# Fitting a nanobody to a charged helical surface

How do you cover a small greasy patch when it is surrounded by charges? That is the problem posed by our target, an LpdD-like chaperone-like domain-containing protein from Propionispora. On its helices, proline and valine lie close to arginines and acidic side chains, and burying any of those charges without a partner has a cost.

Here is the target: MKTIELTKGSGRTKVTLICDRMGTGLVVRIFNEAEHIGAVAVGEYDHAHERASCSLINRLGHKDDVIALPVAHRIARKTKNPVCVIAGVHLDNITPSEISVLTYGYEKLVDEMLGMLEAGVI

And here is our starting nanobody: QVQLVESGGGLVQTGDSLRLSCAASGRTSYLYSMGWFRQAPGKERELVAAIRLISGITYYADFAKGRFTISRDNAKNMLYLRMSSLKPEDTAVYYCAASREFPGWSDEDEYDYWGQGTQVTVSS

This is the structural model for those sequences.
């Protein structure tokens, strides 16, 4: 399996997604130039109840759970396999407009990655 | 803890336009996505359009593309569906739905809150 690397946006709101396969599952990193480990979410699919279930570890002083948790849920629900999502995005004095643009970026990257997985590219 | 109330349905003629509204109340700050679904008699409920509330990304079912527009007013907690060039096959009960999660666009089991629906009837 080849690593997927995708980038969206420019300047302060540029965001990168890297996806690697680990067995039947995925390890997905979402970050900007200030990359770090801010939050880690593990999603898995509960076949008995037909829904995703997620666990979160959020590092003190970081709000990357806003990214990690919904992304892990989305990927686990769609792939029906485990996923580890690591989010590390930081912008000093981020504005509401920048939050919207950044959110647009990583949501688009997640959907693009899922489309590539479905098509068998990786 | 979120209530959704649809309005704006009615009887119209082929080719007409109609705007549906959905008022959201309660703990709306936790919502991630909202959408419109429809169910015609004897058919399964299907996605019409959906929107991500922070990013503004929209998604449309194929039958809705070019004819329907989803939009939101976050300050008023309102979701809208402007439908144009209506056809008899658009006749259905239209439901407003909302999710606290990042759902797949058409994954209706991922939408936590549902309105009671508003009837749209398009005559020949």
């Amino acid at each position: 399996m080849k690593t997927i690397e995708l980038t969206k946006g420019s300047g302060r709101t540029k965001v990168t997604l890297i996806c690697d396969r680990m067995g039947t599952g995925l390890v997905v990193r979402i970050f900007n130039e200030a990359e770090h480990i801010g939050a880690v979410a593990v999603g898995e699919y509960d076949h008995a109840h037909e829904r995703a279930s997620c666990s979160l570890i959020n590092r003190l002083g970081h709000k990357d759970d806003v990214i990690a948790l919904p992304v892990a849920h989305r990927i686990a629900r769609k792939t029906k396999n485990p996923v580890c999502v690591i989010a590390g995005v930081h912008l000093d004095n981020i504005t509401p407009s920048e939050i919207s643009v950044l959110t647009y970026g990583y949501e688009k990257l997640v959907d693009e990655m899922l489309g590539m997985l479905e098509a068998g590219v990786i | 803890q979120v209530q959704l109330v649809e309005s704006g349905g009615g009887l119209v003629q082929t080719g007409d336009s109609l705007r549906l509204s959905c008022a959201a109340s309660g703990r709306t700050s936790y919502l991630y996505s909202m959408g419109w679904f429809r169910q015609a008699p004897g058919k399964e409920r299907e996605l019409v359009a959906a929107i991500r509330l922070i990013s503004g990304i929209t998604y449309y079912a194929d039958f809705a593309k070019g004819r329907f527009t989803i939009s939101r007013d976050n300050a008023k907690n309102m979701l809208y569906l402007r439908m144009s060039s209506l056809k008899p096959e658009d006749t259905a009960v239209y439901y407003c739905a909302a999710s606290r999660e990042f759902p797949g666009w058409s994954d209706e089991d991922e939408y936590d809150y549902w309105g009671q629906g508003t009837q749209v009837t398009v005559s020949s």

Every structure and every change in binding we discuss is computed, and none is confirmed by measurement. Numbering runs sequentially along each chain, with no antibody scheme. Mutations are always in the binder, and each variant is built on the running best and compared with it.

## 1. F102M+D107E

We begin in CDR3. Binder F102 nestles against target P70, V71, R74, E107 and V110, while binder D107 has no lasting contact. For binding, this pair is predicted to be severely detrimental, and we keep the starting design.

No reliable pose emerges. A flexible methionine may fill the patch less well than a flat ring, although this variant alone cannot separate the two mutations.

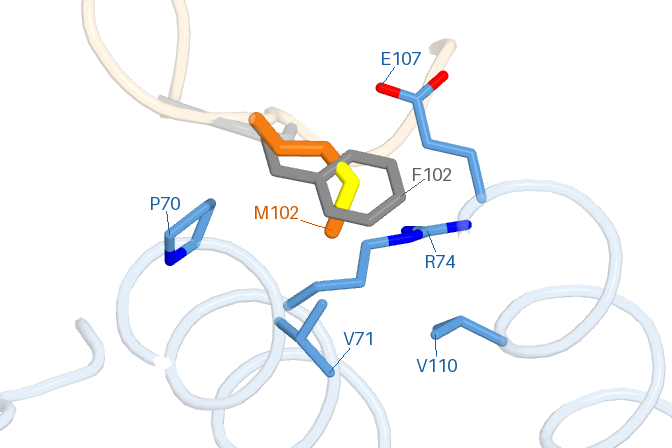
Close-up of F102M with target P70, V71, R74, E107 and V110, showing the old side chain in gray, the new in orange and the target in blue. Only one of the repeated predictions is pictured each time, with dashes for its possible hydrogen bonds; a bond that most other predictions lack is treated as absent in the text.

## 2. W105F

Binder W105, also in CDR3, only grazes target D111. The variant's predicted grip is looser than before, so tryptophan stays.

The model cannot place this binder with confidence. Phenylalanine is smaller and lacks the indole NH, so it may lose a potential hydrogen bond or some support for the loop.

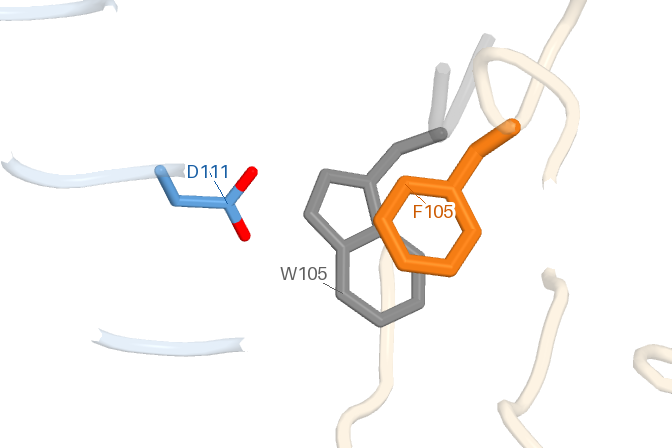
Close-up of W105F with target D111.

## 3. R52F

In CDR2, binder R52 sits near target R74, two positive charges close together. With R52F applied, predicted binding is sharply reduced, and we keep arginine.

The complex has no dependable pose. Removing a repulsion sounds helpful, but acidic target E107 is also nearby and may benefit from that positive charge.

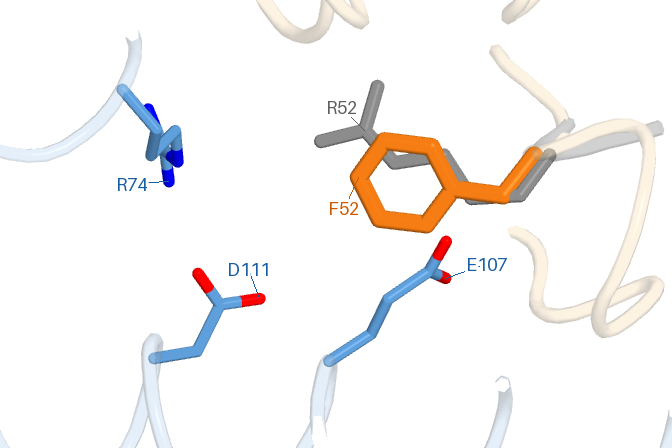
Close-up of R52F with target R74, E107 and D111.

## 4. I54Q+F102L

Binder I54, in CDR2, rests on target T103 and hydrogen-bonds through the backbone with target S100. Binder F102 covers the patch around target P70. Where these mutations are made, computed affinity falls steeply, and we take neither.

Again the placement is uncertain. Glutamine makes one packing contact polar and leucine removes the ring from another, so either could be responsible.

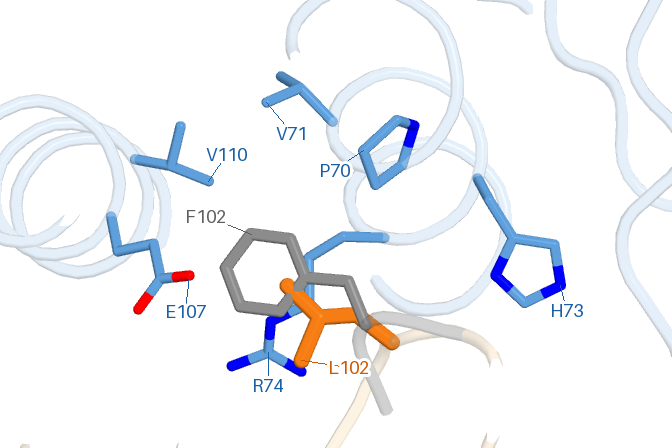
Close-up of F102L with target P70, V71, H73, R74, E107 and V110.

## 5. D107E

Now we lengthen binder D107 alone, a residue without a steady partner. The variant's predicted affinity is about the same as that of the running best, which stands.

The glutamate finds no steady partner either. That points to F102M as the likely source of the loss in variant 1.

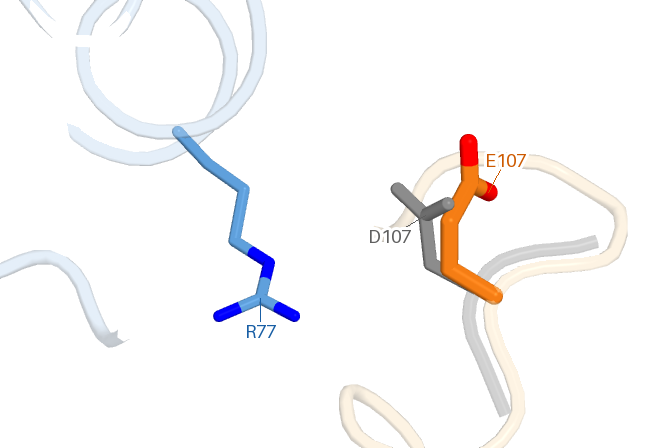
Close-up of D107E with target R77.

## 6. Y32V+I54T

Binder Y32, in CDR1, lies against target P70 and E107 and hydrogen-bonds to the latter. Binder I54 contacts target S100 and T103. The computed call is greatly weakened binding, and both mutations are dropped.

We get no trustworthy pose. Valine lacks tyrosine's reach and hydroxyl, while threonine offers less greasy surface than isoleucine. Both losses could matter.

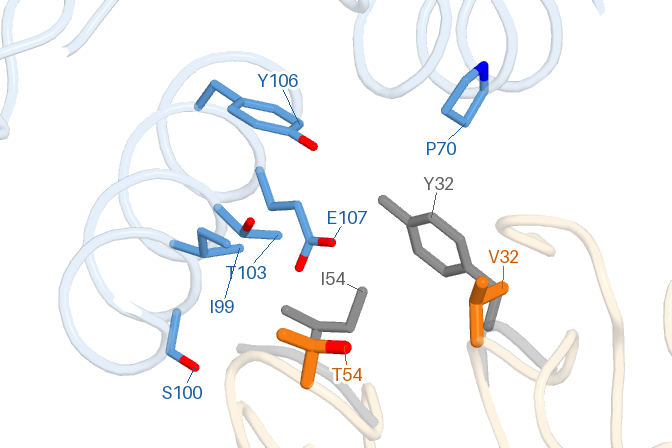
Close-up of Y32V+I54T with target P70, S100, T103, Y106 and E107.

## 7. I57L+D109E

Binder I57, in CDR2, leans on target Y104 and K108, and binder D109, in CDR3, forms a salt bridge with target R77. For binding, the pair is predicted to be highly beneficial, and this becomes the running best.

Leucine keeps both neighbors and adds target E107, while glutamate retains the bridge. Elsewhere, binder R52 now touches target E107, and binder W105 hydrogen-bonds to target D111. Shifted branching and a longer acid may let the loops settle better, but we cannot divide the credit.

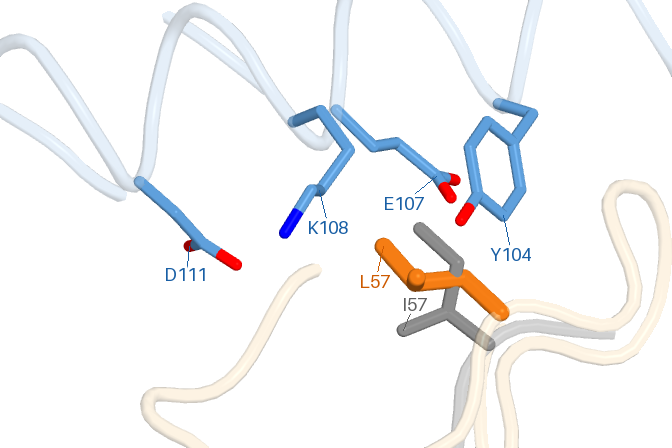
Close-up of I57L with target Y104, E107, K108 and D111.

## 8. I54L+P103F

Binder I54 still contacts target S100 and T103, and binder P103, in CDR3, just brushes target R74. This variant's modelled grip is far looser than before, so we leave it behind.

No convincing pose appears. Replacing proline adds bulk and frees the backbone right beside binder F102, which could disturb the loop, though leucine's part is untested here.

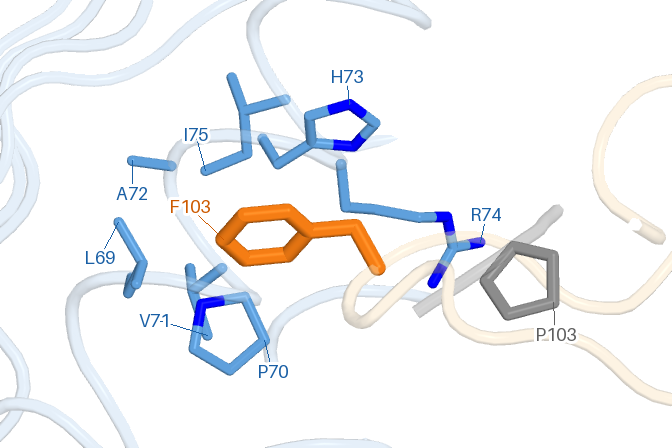
Close-up of P103F with target P70, H73 and R74.

## 9. E101G

Binder E101, in CDR3, lies against target H73 and hydrogen-bonds to it. With E101G applied, predicted binding is roughly maintained, and the running best stands.

Glycine only skims target P70 and H73, and the pose shifts. Binder Y30 reaches target L69, binder Y32 hydrogen-bonds to target Y106, and binder R52 forms a salt bridge with target E107, clear of target R74. In exchange, binder Y32 stops packing against target E107, and binder I54 loses its backbone bond. The gains and losses seem to cancel.

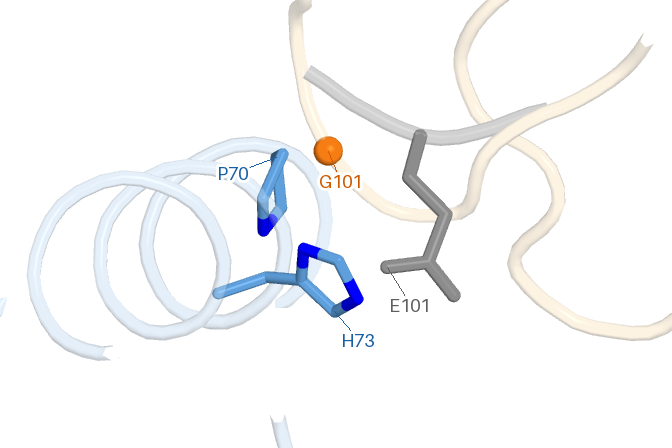
Close-up of E101G with target P70 and H73.

## 10. I54R+S55R

Next to binder I54 and its contacts with target S100 and T103, binder S55 touches target T103 and Y104 and hydrogen-bonds to target E107. Where both become arginine, predicted affinity plunges, and we discard the pair.

The model finds no secure placement. Two long, charged side chains probably crowd a turn that lies close against the helix.

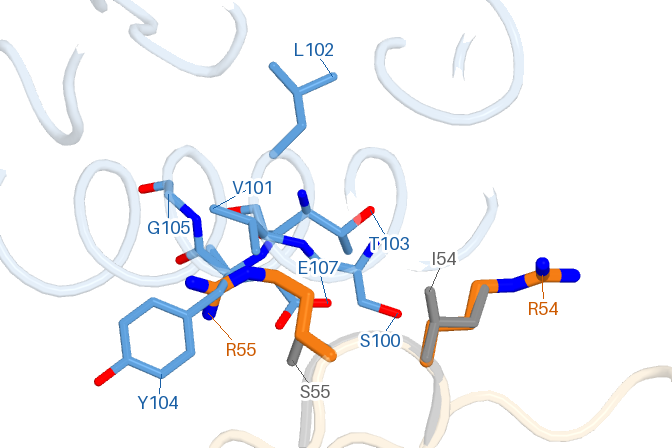
Close-up of I54R+S55R with target S100, T103, Y104 and E107.

## 11. I54L+R100L

We return to binder I54, beside target S100 and T103, and also change binder R100, a CDR3 residue with no persistent contact. The variant's computed affinity is higher than that of the running best, so both mutations go forward.

Binder L54 keeps isoleucine's contacts, binder L100 has no steady partner, and binder E101 no longer packs against target H73. These contacts do not explain the gain, though shedding a positive charge near a basic helix might help. Leucine is evidently tolerated at 54, which casts suspicion on P103F in variant 8.

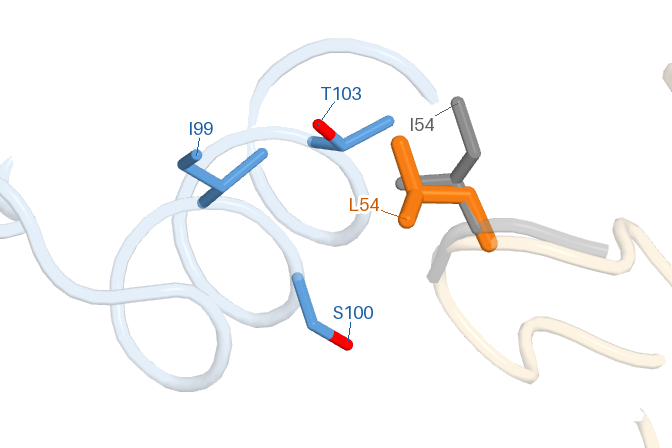
Close-up of I54L with target I99, S100 and T103.

## 12. R52Y

Binder R52 now rests against target E107, still near target R74. The predicted call for R52Y is much weaker binding, so arginine remains.

There is no credible pose. Tyrosine's hydroxyl does not rescue an aromatic here, suggesting that the position needs arginine's charge or flexible reach.

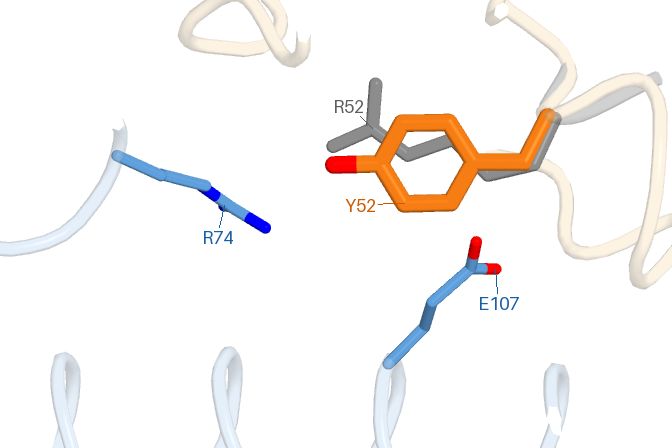
Close-up of R52Y with target R74 and E107.

## 13. S55Y+E109Y

Binder S55 sits against target T103 and Y104 and bonds to target E107, while binder E109 pairs with target R77. For binding, the two tyrosines are predicted to be strongly detrimental, and neither is kept.

The binder's placement becomes unreliable. One ring may overfill serine's space, and the other cannot make a salt bridge. Either might suffice.

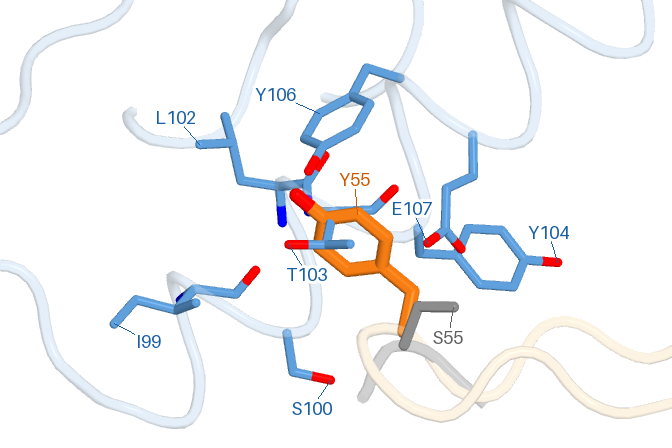
Close-up of S55Y with target S100, T103, Y104 and E107.

## 14. Y32K

Binder Y32 both touches and hydrogen-bonds to target E107. The Y32K variant's expected grip is much looser than before, and tyrosine stays.

No firm pose results. Lysine could in principle pair with that glutamate, so opposite charge is apparently not enough. Like valine earlier, it lacks the broad ring and hydroxyl.

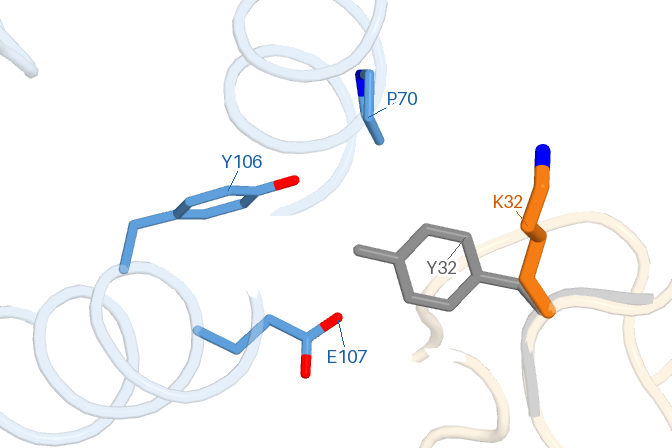
Close-up of Y32K with target P70, Y106 and E107.

## 15. S55R+G104Y

Binder S55 contacts target T103, Y104 and E107, and binder G104, in CDR3, lightly touches target R74. With these mutations applied, modelled binding is greatly reduced, and we pass over both.

The pose is again unresolved. Both add bulk where space may be short, and losing glycine could also strain the loop.

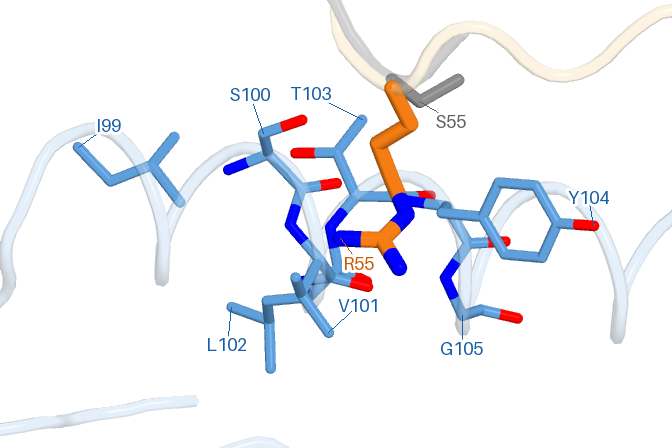
Close-up of S55R with target S100, T103 and Y104.

## 16. E101D

Binder E101 holds a hydrogen bond to target H73. Where E101D is made, predicted affinity climbs, giving us a new running best.

Aspartate keeps that bond, packs against target P70, H73 and R74, hydrogen-bonds to the R74 backbone, and forms salt bridges with target R74 and R77. The pose shifts much as with glycine: binder Y30 meets target L69, binder Y32 bonds to target Y106, and binder R52 bridges to target E107, while binder L54 loses its backbone bond. A shorter residue seems to permit this seating, and aspartate adds charge pairing that glycine cannot.

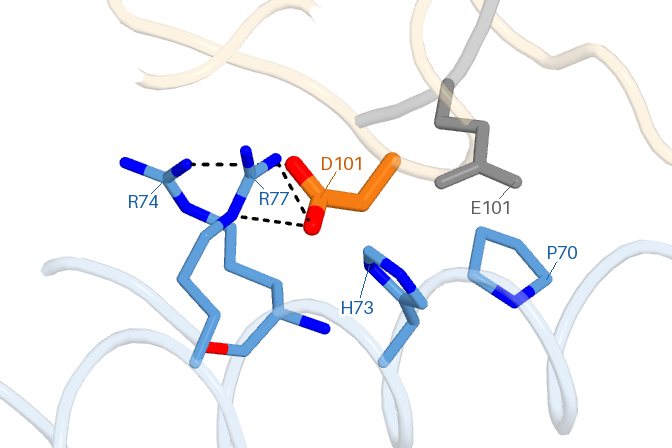
Close-up of E101D with target P70, H73, R74 and R77.

## What this target wants

Our best design carries I54L+I57L+R100L+E101D+D109E, and it is predicted to bind far better than the start, with a confidently modelled interface.

Here is its sequence: QVQLVESGGGLVQTGDSLRLSCAASGRTSYLYSMGWFRQAPGKERELVAAIRLLSGLTYYADFAKGRFTISRDNAKNMLYLRMSSLKPEDTAVYYCAASLDFPGWSDEEEYDYWGQGTQVTVSS

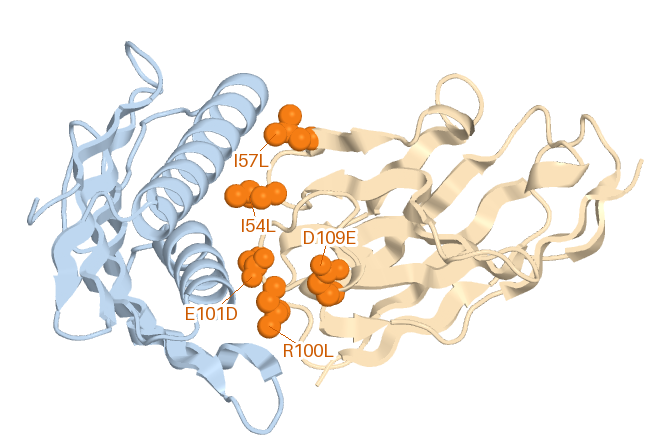
The whole final complex, with the target pale blue, the binder pale orange and side chains that differ from the start as orange spheres.

The predictions favor an aromatic center with well-placed charges around it. Binder F102 covers the patch at target P70, V71 and V110, while binder Y32 adds a ring and hydrogen bonds to target Y106 and E107. Binder R52 supplies a positive partner for that same glutamate.

Facing the basic helix, they favor acids: a short one at binder 101 for target R74 and R77, supported by binder E110 at target R74 and K78 and binder D112 at target R77. At the edges, binder L54 meets target V66, binder L100 meets target H73, and little S55 fits against target S100 and T103. Binder L57 and E109 arrive with the largest predicted gain, yet neither has a clear contact in the final pose, so their roles remain uncertain.

The predictions argue against removing the rings at binder 32 and 102, shrinking binder W105, or putting an aromatic at binder 52. Bulk at binder 55, 103 and 104 also looks risky, although we see it only in paired mutations.